Reading a nanobody interface with a CBS domain protein

The starting design is a nanobody that sits against helices, loops and a short strand of its target, a CBS domain containing protein from Alphaproteobacteria.

Target sequence: MTPFIAKLIERGCVTVNADSALETVVDMLVKWGIGTVVVADQNMQVLGILSERDIIRHLSKGKTLEGMKAQDLMTAKVITVDQQVTSSELMHLMTKNRIRHVPITKDKKLVGIVSIGDVVKRMLEKYERETELIKQFINS

Starting nanobody: QLQLVESGGGLVQAGGSMRLSCAASRNIEYMQVGWHRQAPGKQRELVAKIINKNRHYADSVKGRFTISRDNTKNTVYLQMNSLKVEDTAVYYCAANKPKSDDYYWGQGTQVTVSS

Predicted complex (target, then binder):
């Protein structure tokens, strides 16, 4: 497990139940100051991902949140990764599949989430470090 | 704005138990909260963190320490069992929003484990 992934697992993520009312999900997104929640069961199995974009898209069709549950609007086919994943593998996975968030699992249980922003920040840090090492090598 | 006050530290024999409390001046339900520790001459390290329903522990304390929270009292706890001399440190409570690097820190409470 890389230090990058360890830090993301340390951070964790916010979850909702499949039967959570969409009004509750909106409230949680606002109160936590986040754009995405993971839908998980009582055993921390990933059931789906639900984002601000999903909710806004739903509302843009003239629909309401009344009577809707997280499971009704979530993306149920979720690509997940285990704790052994690298930032490079995540970048490829996210760009290939056009996804912005990937849940992280350990022993098939949800332990965290990674965003494209997290991966970009990590890749920039690695690039900056390699550039500095090359400069030191050239000057030796 | 947000103030965090740790309590419950002190002297304890190895193998003993202790519970630390972190009282917040306002509601912290929608923040991630953690315990960090700093031993003399060492860097501050994360011990345990809670966000929503998820808990994380450093490998050195897993199985011995338990983090919990009581949102009605705006308080987070660290139950420390099977204490070792290596657990001797100042323990700090910290809180932040998930997307923010702005941490609120408590003053720390000393935990001393004697052999």
């Amino acid at each position: 497990m890389t230090p990058f992934i360890a830090k993301l697992i340390e951070r964790g993520c916010v979850t909702v139940n499949a039967d959570s009312a969409l009004e509750t999900v909106v409230d949680m997104l606002v109160k936590w100051g986040i754009g995405t929640v993971v839908v998980a069961d009582q055993n921390m199995q990933v059931l789906g991902i639900l984002s601000e974009r999903d909710i806004i898209r739903h509302l843009s069709k003239g629909k309401t949140l009344e009577g809707m549950k997280a499971q009704d609007l979530m993306t149920a086919k979720v690509i997940t990764v285990d704790q052994q994943v690298t930032s490079s593998e995540l970048m490829h996975l996210m760009t290939k599949n056009r996804i912005r968030h990937v849940p992280i699992t350990k022993d098939k249980k949800l332990v965290g989430i990674v965003s494209i922003g997290d991966v970009v920040k990590r890749m920039l840090e690695k690039y900056e470090r390699e550039t500095e090492l090359i400069k030191q090598f050239i000057n030796s | 704005q947000l103030q965090l006050v740790e309590s419950g530290g002190g002297l304890v024999q190895a193998g003993g138990s202790m519970r630390l409390s972190c009282a917040a001046s306002r509601n912290i339900e929608y923040m991630q909260v953690g315990w960090h520790r700093q031993a003399p001459g060492k860097q501050r390290e994360l011990v345990a963190k809670i966000i929503n329903k998820n808990r994380h522990y450093a490998d050195s304390v897993k199985g011995r320490f338990t983090i919990s929270r009581d949102n009605t009292k705006n308080t987070v706890y660290l139950q420390m069992n099977s204490l070792k001399v290596e657990d001797t440190a100042v323990y700090y409570c910290a809180a932040n929003k998930p997307k923010s690097d702005d941490y609120y820190w408590g003053q720390g409470t000393q935990v001393t484990v004697s052999s």

Residues are numbered sequentially along each chain, not by an antibody scheme. In the binder's CDR1 loop, Tyr30 rests against target Lys31 and Trp32. From CDR2, Ile51 and Asn52 meet target Val14 and Trp32, while His56 lies against target Glu10. From CDR3, Pro98 and Lys99 reach target Ile34. All structures here are models, so read every effect on binding as a prediction.

Q: What does M31I, in CDR1, do to the starting design?

A: Predicted affinity is about the same. Methionine and isoleucine both only graze target Trp32. Elsewhere, hydrogen bonds to target Thr15 and Asn17 disappear, as does a possible repulsion between binder Lys62 and target Lys106. The starting design stays.

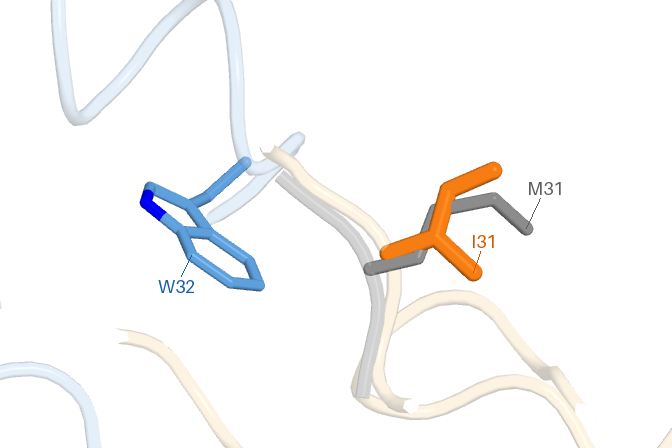
M31I near target Trp32, with the old side chain in gray, the new one in orange and the target in blue. The close-ups each come from a single predicted structure, whose polar contacts are dashed; a bond that most other predictions lack is treated as absent in the text.

Q: How does N54R, in CDR2, fare?

A: It ranks level with the start and is not kept. Binder Asn54 hydrogen bonds to the backbone of target Cys13. The longer arginine bonds instead to the backbone of target Leu110 and leans on Val111, apparently an even trade.

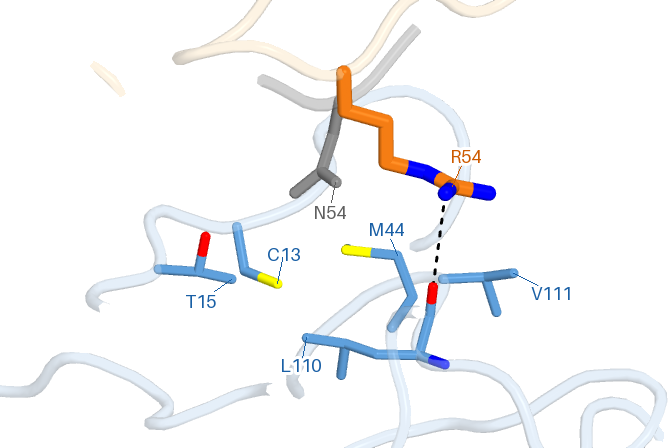
N54R with target Cys13, Leu110 and Val111.

Q: Does an aromatic ring in CDR1, M31Y, make a difference?

A: The mutation is predicted to be harmless but no help, so methionine remains. Tyrosine also just brushes target Trp32, suggesting that this binder position is peripheral.

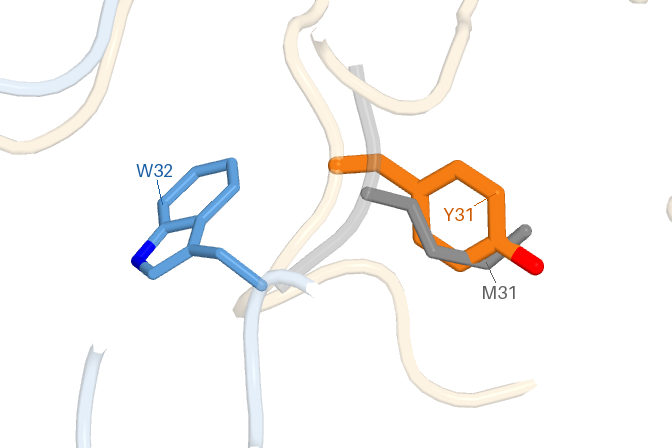
M31Y beside target Trp32.

Q: What happens with P98I, in CDR3?

A: This mutant is expected to be a stronger binder and becomes the best design so far. Proline lies against target Trp32 and Ile34, whereas isoleucine meets Arg11 and Ile34. Its branched hydrocarbon may suit the nonpolar stem of that arginine, enough to outweigh a lost hydrogen bond from binder Lys97 to the backbone of target Lys31.

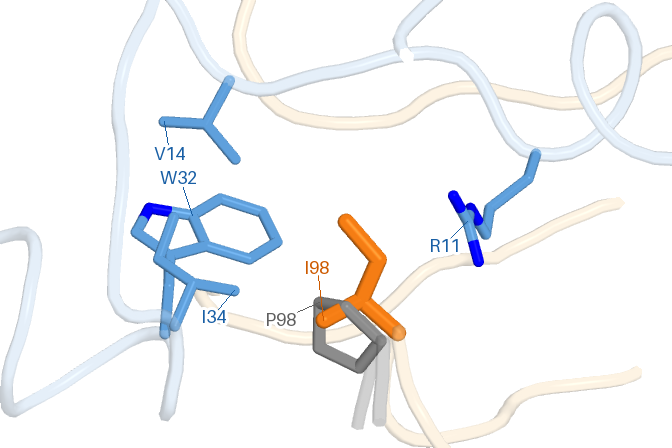
P98I among target Arg11, Trp32 and Ile34.

Q: With Ile98 in place, what is the effect of I51R in CDR2?

A: Predicted affinity is far lower, and the mutation is dropped. Binder Ile51 nestles against target Gly12, Val14 and Trp32. A long, charged side chain plausibly fits this largely nonpolar patch poorly, but the mutant cannot be placed reliably on the target, so its contacts are unknown.

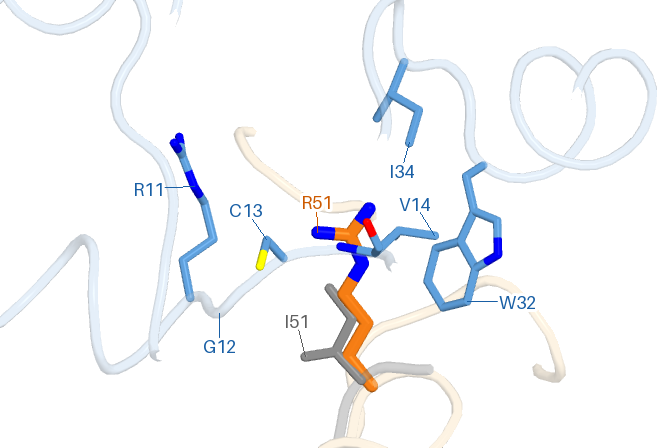
I51R laid onto the earlier design's pose, near target Gly12, Val14 and Trp32.

Q: What if CDR2 takes I51V, N52D and H56Y together?

A: The combination comes out ahead in the prediction, and all three are carried forward. Binder Val51 touches target Arg11 in place of Gly12, Val14 and Trp32. Asp52 keeps asparagine's contacts with target Val14, Thr15 and Trp32, and Tyr56 lies on target Glu10 as histidine does. Binder Asn54 and Lys97 regain their hydrogen bonds to the target backbone, while binder Lys49 loses a salt bridge with Glu10. This mutant alone cannot tell us which mutation matters.

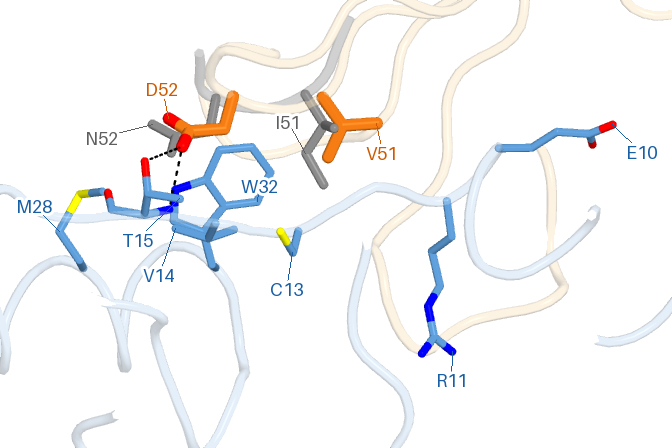
N52D and I51V with target Arg11, Val14, Thr15 and Trp32.

Q: What does restoring isoleucine alone, V51I, do?

A: The mutant ranks lower than the best design so far, so valine stays. Isoleucine contacts target Trp32 rather than Arg11, and hydrogen bonds from binder Asp52 to target Thr15 and from binder Lys97 to target Lys31 are lost. The extra carbon may nudge its neighbors out of position.

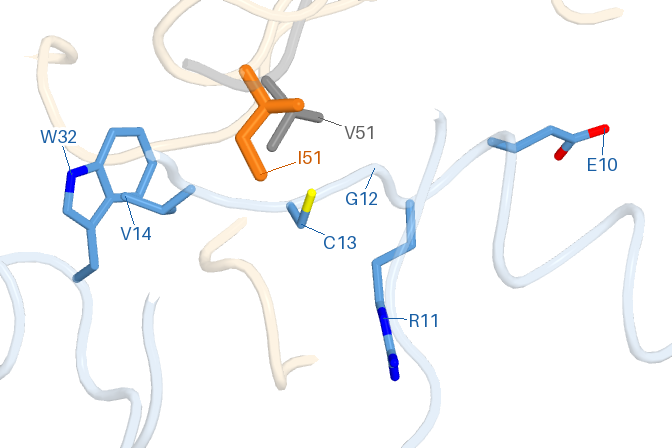
V51I with target Arg11, Val14 and Trp32.

Q: And what about reversing its neighbor, with D52N?

A: The prediction hardly moves, and Asp52 is retained. Either residue sits against target Val14 and Trp32 and bonds to the Thr15 backbone. Asparagine lacks a further hydrogen bond to Thr15, but neither that bond nor the negative charge appears necessary.

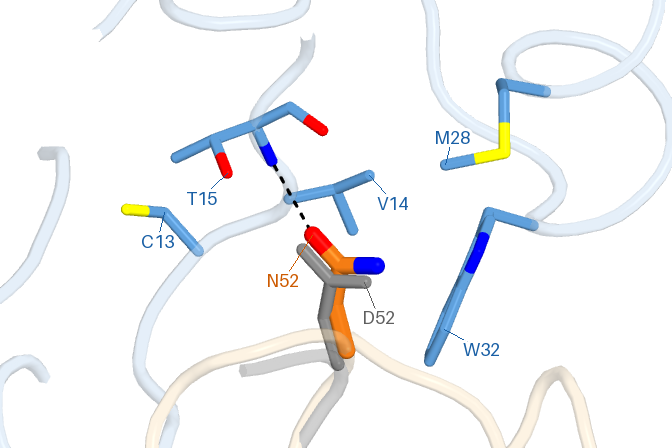
D52N beside target Val14, Thr15 and Trp32.

Q: How does the reversal Y56H compare?

A: It is predicted to be neutral, and Tyr56 remains. Both rings lie against target Glu10 and seem to serve equally well. Taken together, the reversals point to Val51 as the main source of the triple mutant's gain.

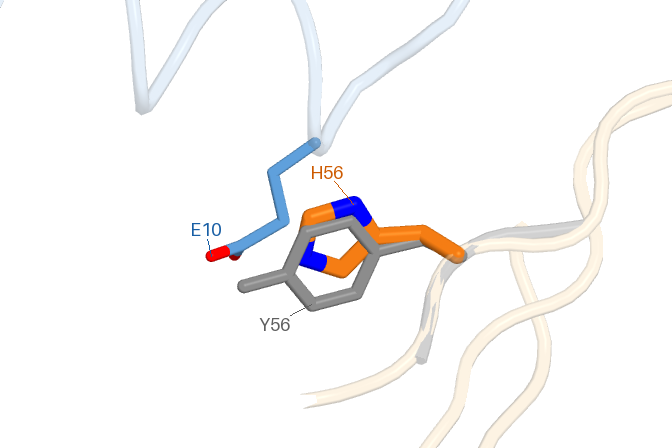
Y56H next to target Glu10.

Q: What follows from placing a proline in CDR2, with N54P?

A: A weaker binder is expected, so Asn54 stays. Proline touches target Met44 but cannot donate asparagine's hydrogen bond to the Cys13 backbone. Binder Asp52 also leaves target Val14. Since arginine is tolerated here and finds another backbone partner, the cost may come from having no donor or from stiffening the loop.

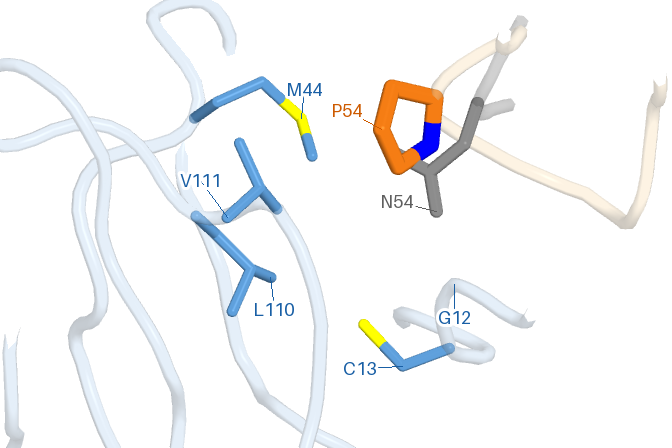
N54P with target Cys13 and Met44.

Q: How does the design respond to V51W, in CDR2?

A: It comes out behind in the prediction, and valine is kept. Tryptophan gives up target Arg11 to lie against Gly12 and Trp32 and bond to the Cys13 backbone. Other contacts form too, but binder Asp52 loses its hold on target Val14 and the Thr15 backbone. The large ring seems to make its contacts at its neighbor's expense.

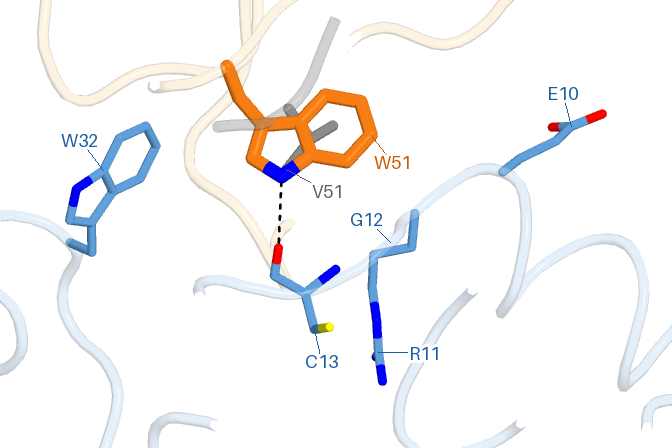
V51W among target Arg11, Gly12, Cys13 and Trp32.

Q: What does Y30N do in CDR1?

A: It is predicted to be very harmful and is set aside. Binder Tyr30 covers target Lys31 and Trp32, which the small, polar asparagine scarcely reaches. Binder Asp52 also loses target Val14 and Thr15, and a new salt bridge from binder Glu29 to target Lys31 does not compensate. A broad ring probably suits the lysine stem and tryptophan surface on this helix.

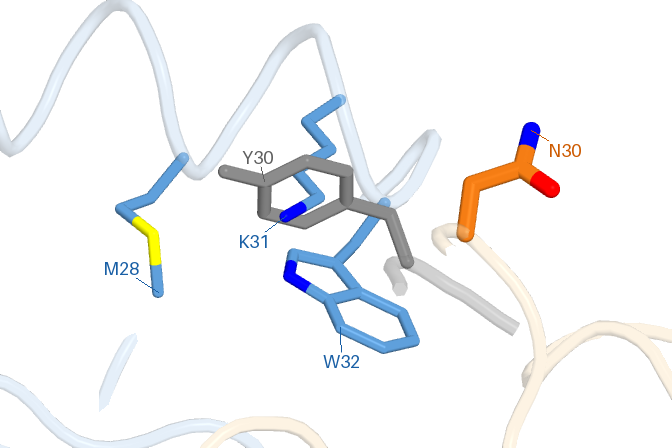
Y30N facing target Met28, Lys31 and Trp32.

Q: Where does Y56A, in CDR2, rank?

A: It ranks far lower, so tyrosine stays. Alanine's methyl group hardly reaches target Glu10, against which the tyrosine ring rests. Binder Ile98 gains contact with target Trp32 and Ile34, but binder Lys99 comes near the similarly charged target Arg11. With histidine tolerated, the likely need is for a side chain large enough to meet Glu10.

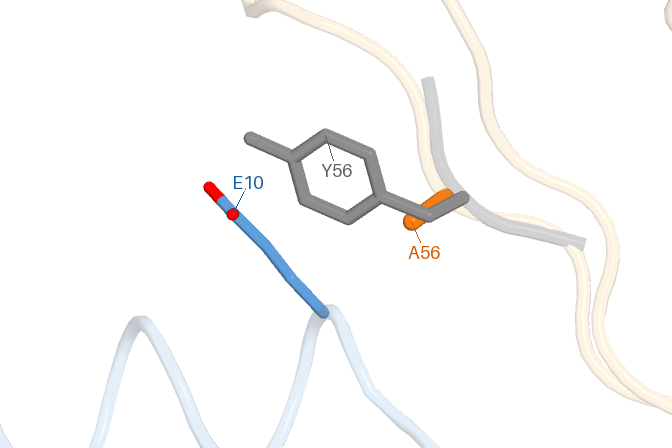
Y56A next to target Glu10.

Q: What is the result of V51Y, in the same loop?

A: This mutant is expected to be a much weaker binder and is not kept. Tyrosine spreads beyond target Arg11 to Gly12, Cys13 and Trp32, yet binder Asp52 loses target Val14 and a hydrogen bond to Thr15, and binder Lys97 loses its bond to target Lys31. Crowding is again plausible, although size alone does not explain why tyrosine fares worse than tryptophan.

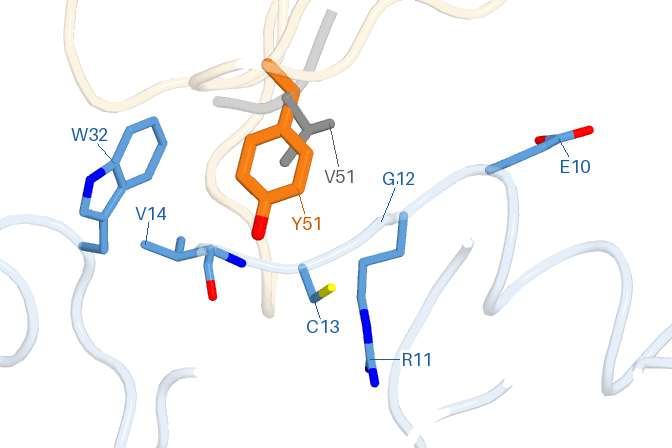
V51Y among target Arg11, Gly12, Cys13 and Trp32.

Q: What if D101L replaces a charge in CDR3 with a nonpolar side chain?

A: Predicted affinity is lower, and Asp101 stays. The aspartate forms a salt bridge with target Lys121, while leucine settles against target Lys7, Leu8 and Arg11 in a shifted pose. Binder Lys49 gains hydrogen bonds to the target backbone as binder Asp52 loses its own. The new packing may not repay the lost charge pair, though the shift makes the cause hard to isolate.

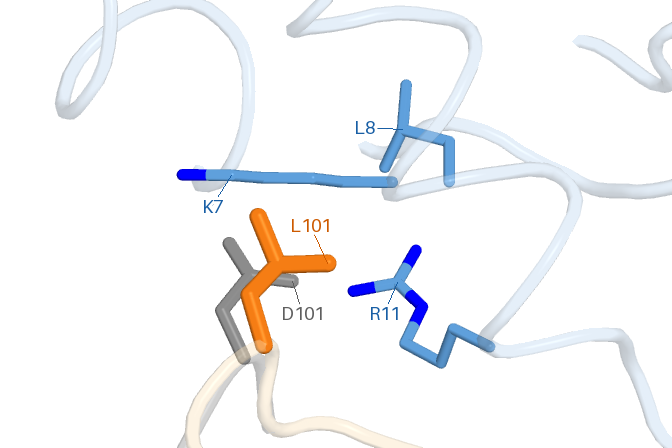
D101L with target Lys7, Leu8 and Arg11, the old binder laid onto the new pose.

Q: How does N96L, also in CDR3, turn out?

A: It is predicted to be helpful, making this mutant the best design so far. Binder Asn96 has no consistent partner, whereas leucine rests against target Arg11, probably along its hydrocarbon stem. The pose shifts as well. Binder Gln32 and Lys49 bond to the backbones of target Glu10 and Ile9, respectively, and framework His36 replaces Leu46 against Glu10. Binder Gln32 leaves target Arg11, and Asp52 leaves target Val14. The gain may reflect both the leucine contact and this resettling.

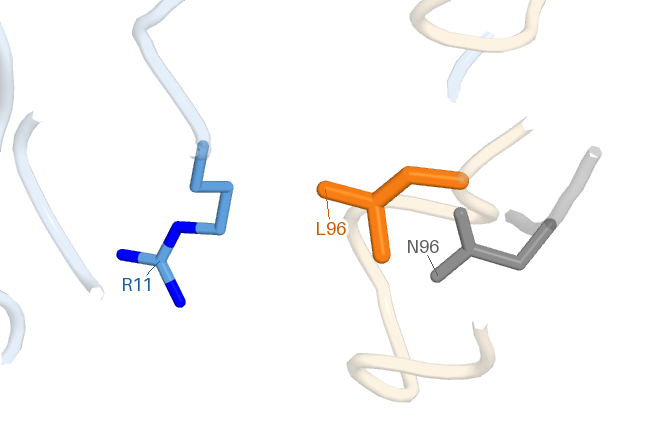
N96L beside target Arg11.

The best design overall carries I51V, N52D, H56Y, N96L and P98I. Its predicted affinity is far higher than that of the start, and its interface is modeled with confidence.

Final nanobody: QLQLVESGGGLVQAGGSMRLSCAASRNIEYMQVGWHRQAPGKQRELVAKIVDKNRYYADSVKGRFTISRDNTKNTVYLQMNSLKVEDTAVYYCAALKIKSDDYYWGQGTQVTVSS

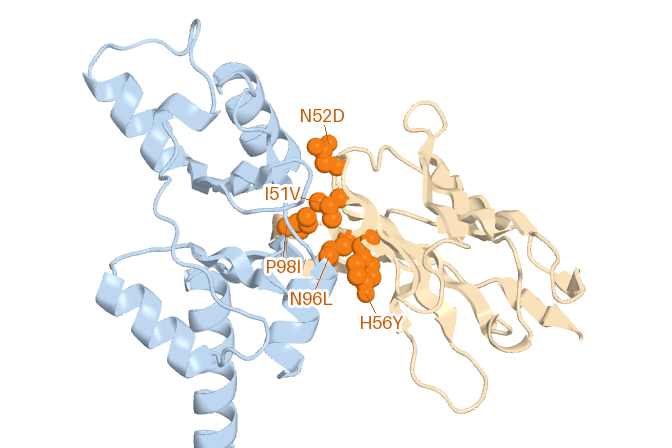
The final complex, with the target in pale blue, the binder in pale orange and side chains that differ from the start as orange spheres.

For this target, the predictions favor nonpolar CDR3 side chains around target Arg11: leucine at binder position 96 and isoleucine at 98, which also meets target Trp32 in the final model. They favor aspartate over leucine at 101, where it ends up in a salt bridge with target Arg11, despite lying near target Asp118. Binder Gln32, His36, Lys49 and Tyr103 gather around target Glu10, mostly through hydrogen bonds.

In the other loops, the predictions favor a tyrosine ring at binder position 30, against target Lys31 and Trp32, and a compact valine at 51, which finishes against target Val14 and Trp32. Position 54 accepts the hydrogen bond donors asparagine and arginine. Position 56 does well with tyrosine or histidine, although that evidence predates the final shift in pose, after which Tyr56 is not among the main contacts. Binder positions 31 and 52 tolerate the alternatives tried.

The predictions argue against anything larger than valine at binder position 51, shrinking the rings at 30 or 56, and proline at 54. A side chain that touches more of the target is not always favored, so judge it also by what its neighbors lose.